The target is the Modulator of Rho-dependent transcription termination, from Pseudomonadota.

Target sequence: MSKSAISCNLHDYVEIACLYHYQVKLTLRDRQTIEGKAIDTLSSANKCEYLLIDTGQKQQIELNQLKKLQVLTPNARFTEVIF

Starting nanobody, numbered sequentially along the chain: QVQLVESGGGLVQAGGSLRLSCAVSGRTSSIKAVGWFRQAPGKEREFVATIFWRVPFELYADSVKGRFTISRDTAKNMVFLQMNSLKIEDTALYYCAVLTRLRPGGEVRVEDYDYWGQGTQVTVSS

Structure prediction before any mutation:
Amino acid sequence: MSKSAISCNLHDYVEIACLYHYQVKLTLRDRQTIEGKAIDTLSSANKCEYLLIDTGQKQQIELNQLKKLQVLTPNARFTEVIF
Amino acid sequence: QVQLVESGGGLVQAGGSLRLSCAVSGRTSSIKAVGWFRQAPGKEREFVATIFWRVPFELYADSVKGRFTISRDTAKNMVFLQMNSLKIEDTALYYCAVLTRLRPGGEVRVEDYDYWGQGTQVTVSS
Repeated sequence: MSKSAISCNLHDYVEIACLYHYQVKLTLRDRQTIEGKAIDTLSSANKCEYLLIDTGQKQQIELNQLKKLQVLTPNARFTEVIF
Repeated sequence: QVQLVESGGGLVQAGGSLRLSCAVSGRTSSIKAVGWFRQAPGKEREFVATIFWRVPFELYADSVKGRFTISRDTAKNMVFLQMNSLKIEDTALYYCAVLTRLRPGGEVRVEDYDYWGQGTQVTVSS
């Protein structure tokens, strides 16, 4: 309940990672890291927003839990986003 | 609904420069990208350049890379196309257009753009 929605421009970076199916490394607020292919952005009925990421299995990561997204795909539009 | 008005077209000698402007009005909150397209007589409308609205990314057709620069002023809802080293084959009617939904490859496809201006003529003479 203490986390707010991310800004529109940060959401657009996540959308672009999904658009080009970038391989990404996520650093979460609890310091966990997750690597996988960005697939899509999703919204729940409670208006929470998620990144669908394929790590060998599709997982949903709430955008409010992200601290950093690093792009591993070469020649990408950007290299990292700090949340 | 979004409305677009192009300006800055004209007659210019090969090797010369022109700067096109696109004034965007209406529901600008839905904009994901603004693109420039062109249509020469007897040809289909083709992609020239696009700029994303809320992130600092631009795309260019191979035929204009290094010669054309797209830019934006989101506070004034303006998009610009600086055209340098113009060639006779750049002669065309130039359109700006708005993309409101991101889809793979959609930023360069005519059919994915939702709103279009009337166009401004660029004529390059030898």

All structures here, and all judgments of whether a change strengthens, weakens or maintains binding, are computed rather than measured.

The first variant changes the binder's Phe57 to Arg. In the starting design, this CDR2 ring lies against the target's Tyr13, Ile16, Arg77 and Phe78. The substitution is predicted to diminish binding sharply. No reliable complex emerges, probably because a positive charge suits neither the largely nonpolar patch nor the neighbouring Arg77. The starting sequence remains the working design.

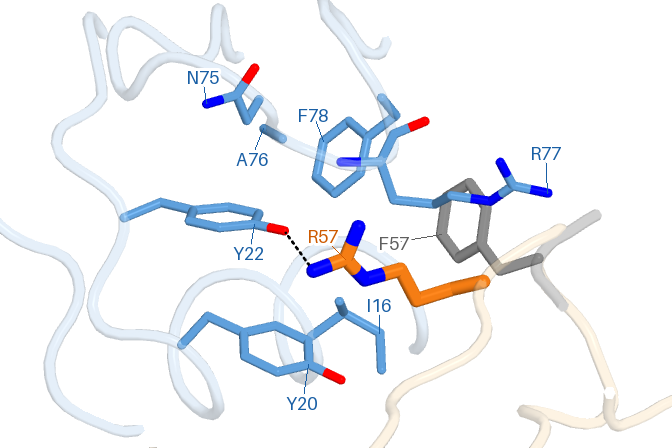
Phe57 to Arg near the target's Ile16, Tyr20, Arg77 and Phe78, with the old side chain gray, the new one orange and target residues blue. The close-ups each come from a single predicted structure, whose polar contacts are dashed; the text counts only contacts that most of the models share.

The next variant combines Arg54 to Ile, Pro56 to Ala and Leu102 to Val. Arg54 contacts the target's Cys8 and Asn9 and forms a salt bridge with Asp12, Pro56 grazes Tyr13, and Leu102 in CDR3 rests against Glu15. The predicted effect is strongly negative, and Phe57's neighbours and Leu102 stay as they were. The binder cannot be placed with confidence. Losing the salt bridge is a plausible cause, though the other substitutions may contribute.

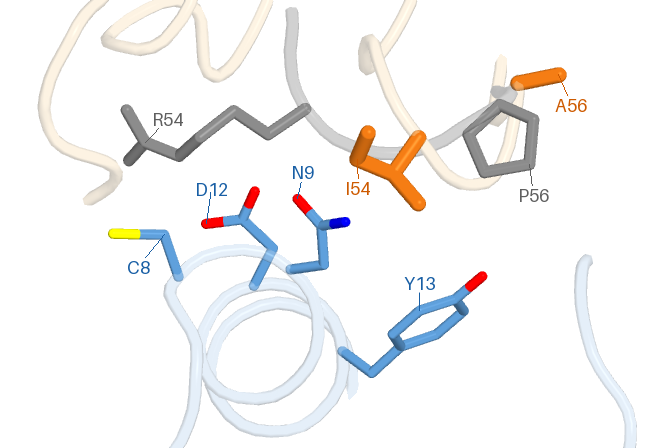
Arg54 to Ile and Pro56 to Ala, with the target's Cys8, Asn9, Asp12 and Tyr13.

Phe57 to Tyr comes with Glu58 to Leu and Leu102 to Tyr. These replace the ring on the target's nonpolar patch, a residue whose backbone hydrogen-bonds to the target's Arg77, and the side chain against its Glu15. This variant is expected to be a weaker binder and is set aside. Its placement is uncertain, so any crowding by the larger tyrosines is only a guess.

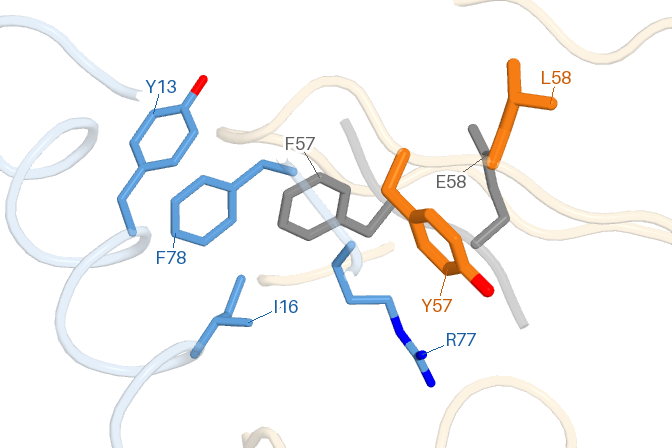
Phe57 to Tyr and Glu58 to Leu, with the target's Tyr13, Ile16, Arg77 and Phe78.

Another variant makes Phe57 to Gly, Leu102 to Ile and Asp114 to Lys. Phe57 covers the patch around the target's Ile16, Leu102 meets its Glu15, and Asp114 in CDR3 has no consistent partner. The combination is predicted to be very damaging and is dropped. No dependable binding mode is found. Glycine would leave the patch uncovered, which makes it the likeliest cause, although it is not tested alone.

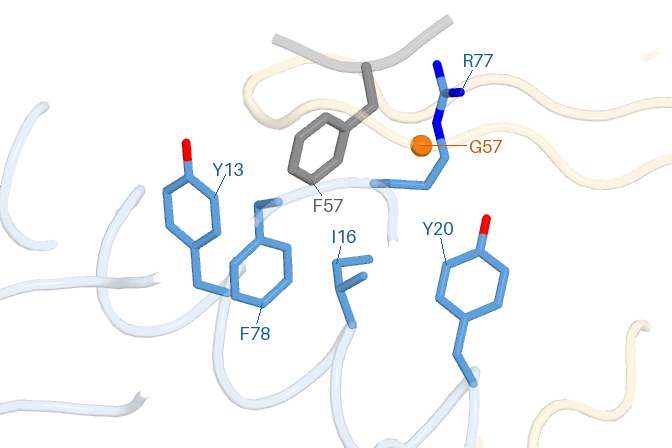
Phe57 to Gly, with the target's Tyr13, Ile16, Tyr20, Arg77 and Phe78.

Glu58 to Asp shortens a binder residue that reaches the target's Arg77 through a backbone hydrogen bond. The substitution is predicted to be tolerated, with no clear gain, so Glu58 stays. Asp58 only brushes Arg77, which suggests that the hydrogen bond adds little in this arrangement.

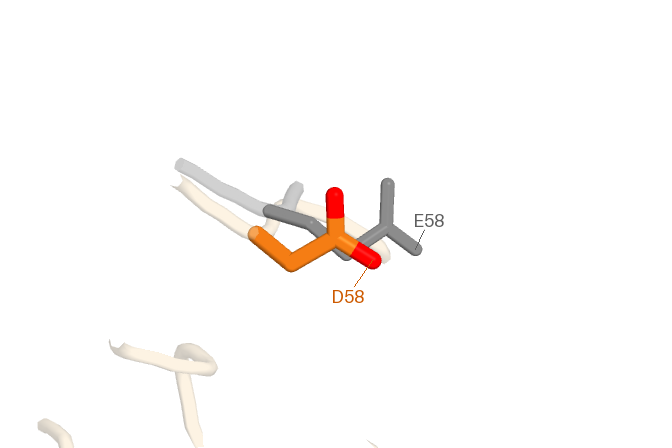
Glu58 to Asp, with no target residue near enough to be drawn.

Leu102 to Asp puts a negative charge in place of the CDR3 side chain that leans on the target's Glu15. It is predicted to boost binding, and this variant becomes the working design. Asp102 contacts the target's His11 but also lies near its Asp12, Glu15 and Glu49, where repulsion would be expected, so local chemistry explains the gain poorly.

The benefit may instead come from an accompanying shift of the whole binder. Arg54 trades its packing against the target's Asn9 for a backbone hydrogen bond, Pro56 takes over from Glu58 in making a backbone hydrogen bond to Arg77, Phe57 reaches Tyr20, and Leu59 leaves Arg77.

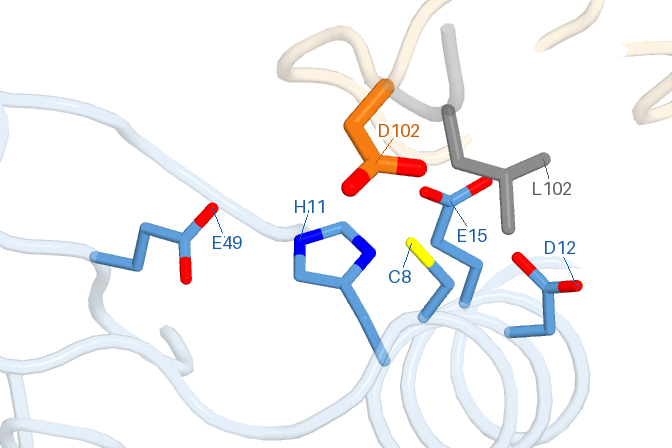
Leu102 to Asp, with the old binder laid onto the new pose, among the target's His11, Asp12, Glu15 and Glu49.

Leu59 to Ile is then paired with Asp102 to Leu. In the working design, Leu59 of CDR2 lies against the target's Leu19 and Tyr20, and Asp102 against its His11. The pair is expected to hurt and is not kept. The binder shifts again, bringing Ile59 to Arg77 and Leu102 to Leu19. It gives up the backbone hydrogen bonds of Arg54 and Pro56 and the contact of Phe57 with Tyr20, so undoing the preceding rearrangement is a likely explanation.

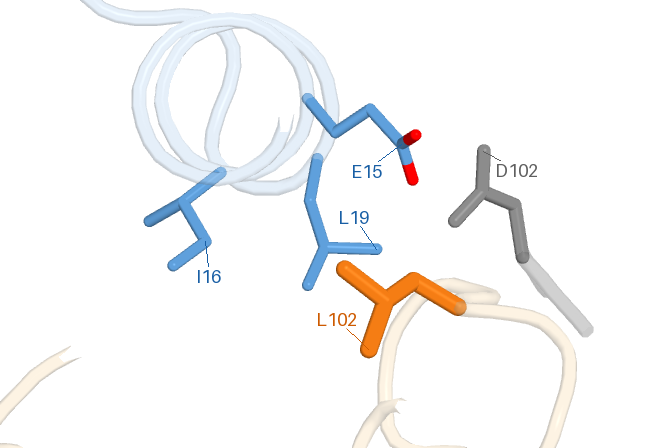
Asp102 to Leu, with the old binder laid onto the new pose, near the target's Glu15, Ile16 and Leu19.

The same positions next receive Leu59 to Lys and Asp102 to Ser, again replacing the contacts with the target's Leu19, Tyr20 and His11. Binding is predicted to diminish, and the working design stands. Lys59 lies along Leu19 and hydrogen-bonds to its backbone, while Ser102 hydrogen-bonds to Glu15. These gains apparently fail to offset backbone hydrogen bonds lost elsewhere, from the binder's Arg54, Gly105 and Gly106 to the target's Asn9, Thr41 and Asp40, respectively.

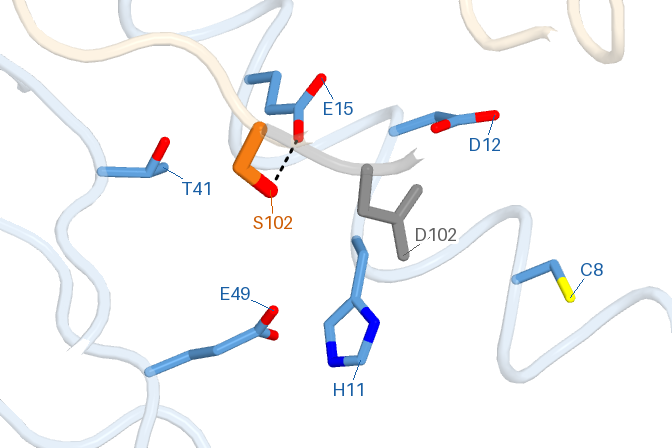
Asp102 to Ser, with the target's His11, Asp12, Glu15, Thr41 and Glu49.

Glu58 to Pro and Glu107 to Pro alter both CDR2 and CDR3. Glu58 now has a salt bridge with the target's Arg77 and a backbone hydrogen bond to its Tyr20, whereas Glu107 just skims Leu19. This variant is expected to be a much weaker binder and is discarded. It has no well-defined position on the target. Proline lacks both the charge and the backbone NH of glutamate, and either proline could distort its loop.

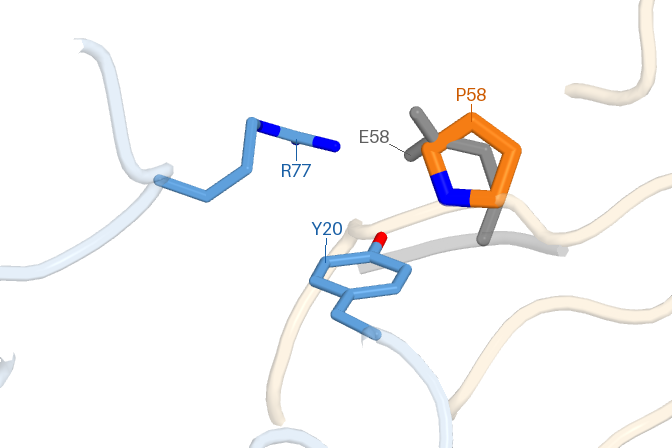
Glu58 to Pro, with the variant laid onto the earlier design's pose, beside the target's Tyr20 and Arg77.

Arg103 to Lys keeps the charge of a CDR3 residue in light contact with the target's His11, Glu15 and Thr41. The predicted effect is neutral, and Arg103 is retained. Lys103 only grazes Glu15. The binder's Arg109 gains a salt bridge with the target's Asp40, though Glu107 also approaches that like charge. Meanwhile the Lys32 bridge to Asp12, the Arg54 backbone bond to Asn9 and the Asp102 contact with His11 disappear. Gains and losses may roughly cancel.

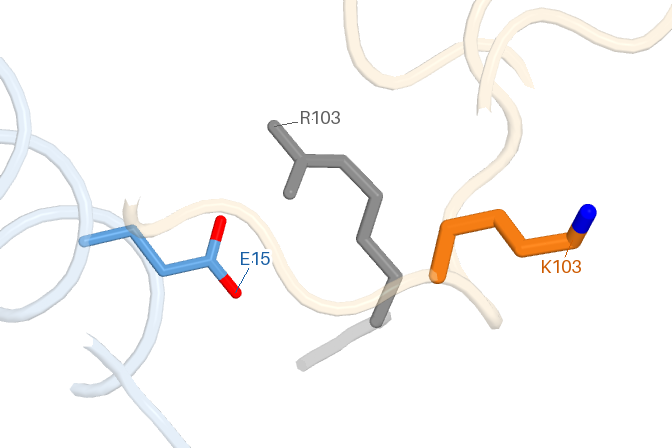
Arg103 to Lys, beside the target's Glu15.

The following variant carries Phe57 to Ile, Leu59 to Ile and Val108 to Met. Phe57 spans the target's Tyr13, Ile16, Tyr20, Arg77 and Phe78, Leu59 contacts Leu19 and Tyr20, and Val108 in CDR3 brushes Leu19. Together they are expected to hurt badly, and none is adopted. The modelled complex is unreliable. This arrangement may depend on the broad surface that Phe57 and Leu59 cover, but no single substitution can be blamed.

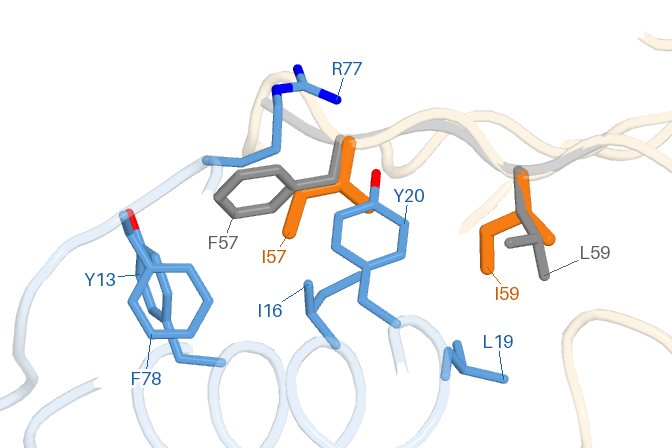
Phe57 to Ile and Leu59 to Ile, with the variant laid onto the earlier design's pose, near the target's Ile16, Leu19, Tyr20 and Arg77.

Lys32 to Arg is combined with Asp102 to Ile. Lys32, in CDR1, forms salt bridges with the target's Asp12 and Glu15, and Asp102 sits by its His11 near the same acids. A strongly negative effect is predicted, so the working design is unchanged. There is no trustworthy structure to inspect. Arginine preserves the charge, but its broader tip may fit this site less well, and the contribution of Ile102 cannot be separated.

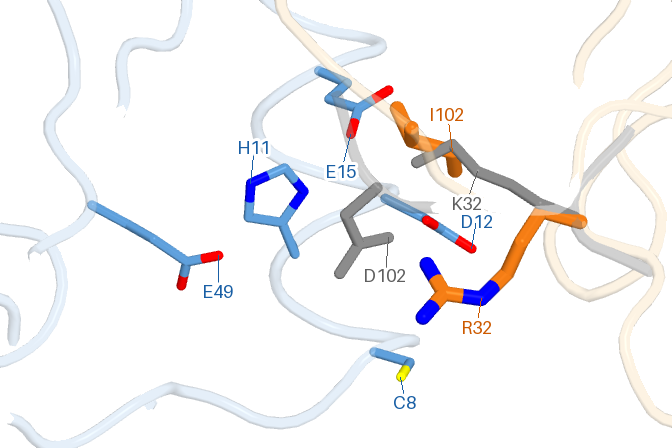
Asp102 to Ile and Lys32 to Arg, with the variant laid onto the earlier design's pose, near the target's His11, Asp12 and Glu15.

Next come Pro56 to Asp, Leu59 to Ile and Gly105 to Pro. Pro56 makes a backbone hydrogen bond to the target's Arg77, Leu59 lies against Leu19 and Tyr20, and the backbone of Gly105 in CDR3 bonds to Asp40 and Thr41. The set is predicted to be severely damaging and is left behind. The binder finds no convincing placement. Proline at 105 could disrupt those backbone bonds, though the CDR2 substitutions may also matter.

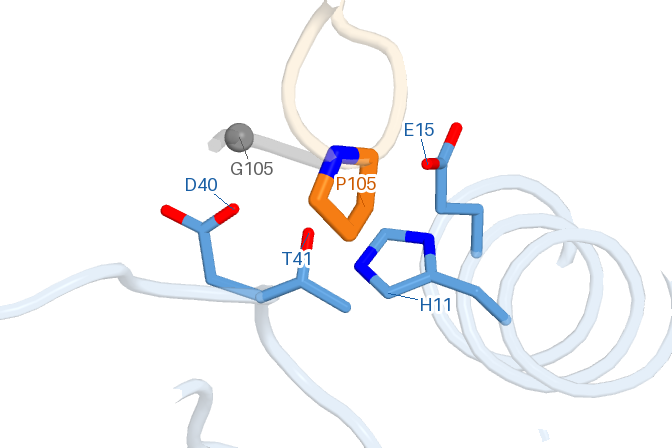
Gly105 to Pro, with the variant laid onto the earlier design's pose, near the target's Glu15, Asp40 and Thr41.

A further variant joins Phe57 to Leu, Asp102 to Ile and Gly105 to Ser. It replaces the ring on the target's nonpolar patch, the acid beside its His11, and the glycine bonded to its Asp40 and Thr41. This is expected to be a stronger binder, and all three substitutions enter the working design.

The binder moves, with Leu57 against the target's Ile16 and Arg77, Ile102 across Glu15, Ile16 and Leu19, and Ser105 lightly touching Leu19 and His21. Arg54 swaps its backbone bond to Asn9 for packing, Leu59 returns to Arg77 and Pro104 meets Cys18, while Phe52 leaves Leu19 and Val55 leaves Asp12. Trading a charge among acids for nonpolar contact with the helix plausibly helps. However, both earlier variants with Ile102 are predicted to bind far more weakly, so any benefit seems to depend on the accompanying residues.

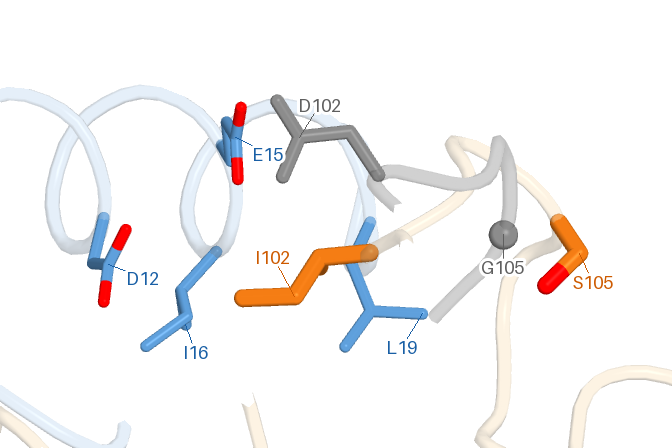
Asp102 to Ile and Gly105 to Ser, with the old binder laid onto the new pose, near the target's Asp12, Glu15, Ile16 and Leu19.

Ser105 to Gly, on its own, removes a binder side chain that makes only glancing contact with the target's Leu19 and His21. The reversion is predicted to diminish binding greatly, so Ser105 stays. The complex is no longer well defined, and such light contacts hardly explain the loss. Glycine serves in the earlier arrangements, but this one may need a less flexible CDR3 backbone.

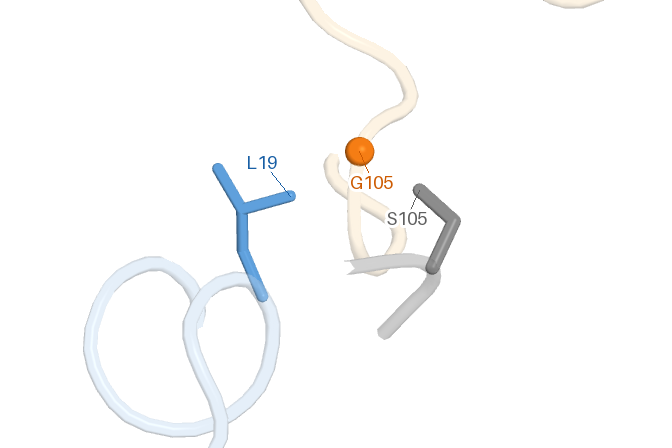
Ser105 to Gly, with the variant laid onto the earlier design's pose, beside the target's Leu19.

Leu57 to Ile is tried with Ser105 to Ala. Leu57 rests on the target's Ile16 and Arg77, and Ser105 skims its Leu19 and His21. The pair is predicted to be advantageous and is carried into the working design. Both new residues keep the same partners, so the contacts do not explain the gain or show which substitution supplies it. The serine hydroxyl appears dispensable. Ile57, earlier part of an unfavorable combination, is accommodated in this setting.

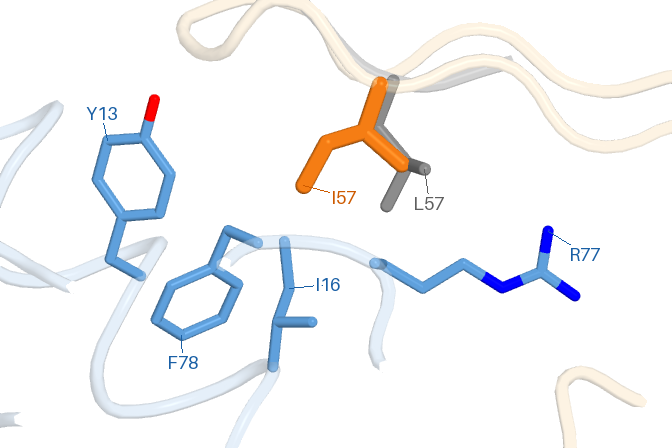
Leu57 to Ile, with the target's Tyr13, Ile16, Arg77 and Phe78.

Lys32 to Arg now accompanies Ile57 to Leu and Arg103 to Ser. Lys32 bridges the target's Asp12 and Glu15, Ile57 contacts Ile16 and Arg77, and Arg103 grazes Leu19. The variant is expected to be a far weaker binder and is not taken forward. Arg32 keeps both salt bridges, Leu57 adds Tyr13 and Ser103 still grazes Leu19, but Arg54 loses its packing with Asn9 and Val108 with Leu19. These changes seem modest for so large a drop. Arg32 is a suspect, since it appears in another strongly unfavorable variant, but it is never tested alone.

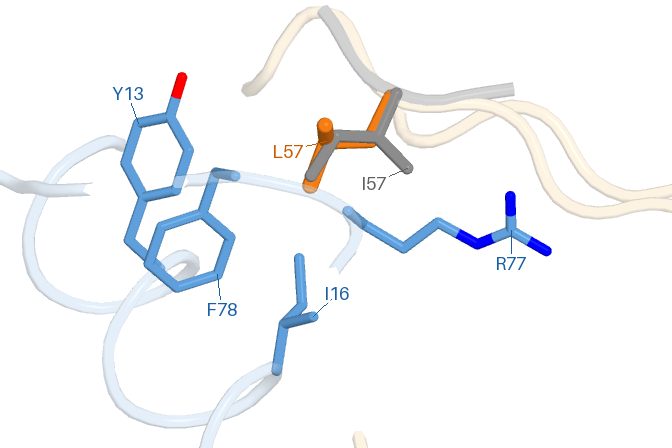
Ile57 to Leu, with the target's Tyr13, Ile16, Arg77 and Phe78.

Lys32 to Gly removes the binder side chain that pairs with the target's Asp12 and Glu15. This single substitution is expected to hurt severely, and Lys32 is kept. No credible complex is modelled. The lysine probably anchors the binder to the acidic face of the helix, although glycine may also loosen CDR1.

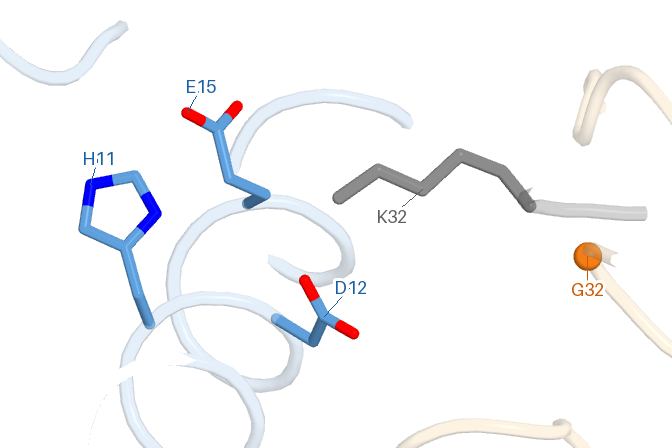
Lys32 to Gly, with the variant laid onto the earlier design's pose, near the target's His11, Asp12 and Glu15.

Arg54 to His is paired with Ile102 to Phe. Arg54 contacts the target's Cys8 and Asn9 and forms a salt bridge with Asp12, while Ile102 lies across Glu15, Ile16 and Leu19. The predicted effect is negative, and neither substitution is kept. His54 still meets Cys8 and Asn9 but offers Asp12 only a hydrogen bond. Phe102 keeps the isoleucine's partners and also reaches Asp12. The lost charge pair, or a bulky ring next to that acid, could account for the decline.

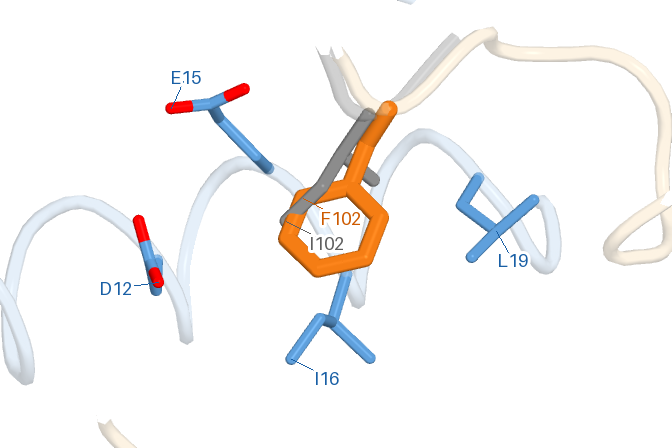
Ile102 to Phe, with the target's Asp12, Glu15, Ile16 and Leu19.

The best design overall differs from the start by Phe57 to Ile, Leu102 to Ile and Gly105 to Ala. It is predicted to bind far more strongly than the starting nanobody, and its interface is modelled with confidence.

Final sequence: QVQLVESGGGLVQAGGSLRLSCAVSGRTSSIKAVGWFRQAPGKEREFVATIFWRVPIELYADSVKGRFTISRDTAKNMVFLQMNSLKIEDTALYYCAVLTRIRPAGEVRVEDYDYWGQGTQVTVSS

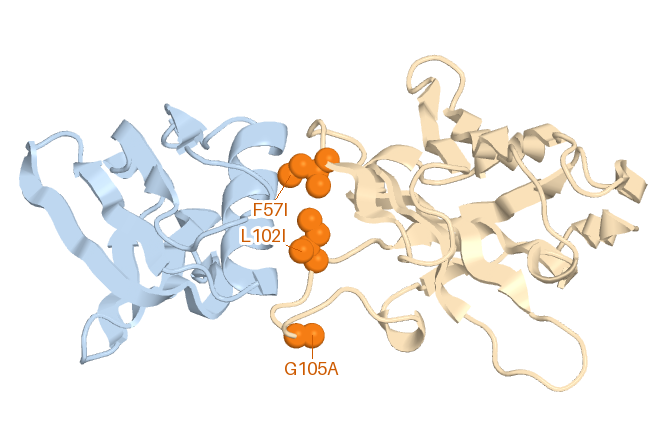
The whole final complex, with the target pale blue, the binder pale orange and the side chains that differ from the start as orange spheres.

The predictions favor a binder that meets both the acidic and the nonpolar parts of the target helix running from Cys8 to Tyr20. The acids call for positive partners, with the binder's Lys32 bridging Asp12 and Glu15, and its Arg54 pairing with Asp12 while lying against Cys8 and Asn9. Every variant that replaces either residue is predicted to be weaker, even with arginine at 32, though only Lys32 to Gly is tested alone.

The rest is mostly nonpolar contact. The binder's Phe52, Ile57 and Ile102 gather around the target's Ile16, Ile102 and Val108 cover Leu19, Val55 meets Asn9 and Tyr13, and Ile57 and Leu59 lean on Arg77. Medium-sized aliphatic side chains at 57 and 102 are favored together with alanine or serine at 105. Beside that small residue, Pro104 contacts the target's Cys18 and Asp40, and Gly106 makes a backbone hydrogen bond with Leu19.

The predictions argue against arginine or glycine at 57, against glycine at 105 once Ile102 is in place, and, less directly, against new prolines in the contacting loops. Because the binder can settle in more than one way, the residues at 57, 102 and 105 are best judged as a set.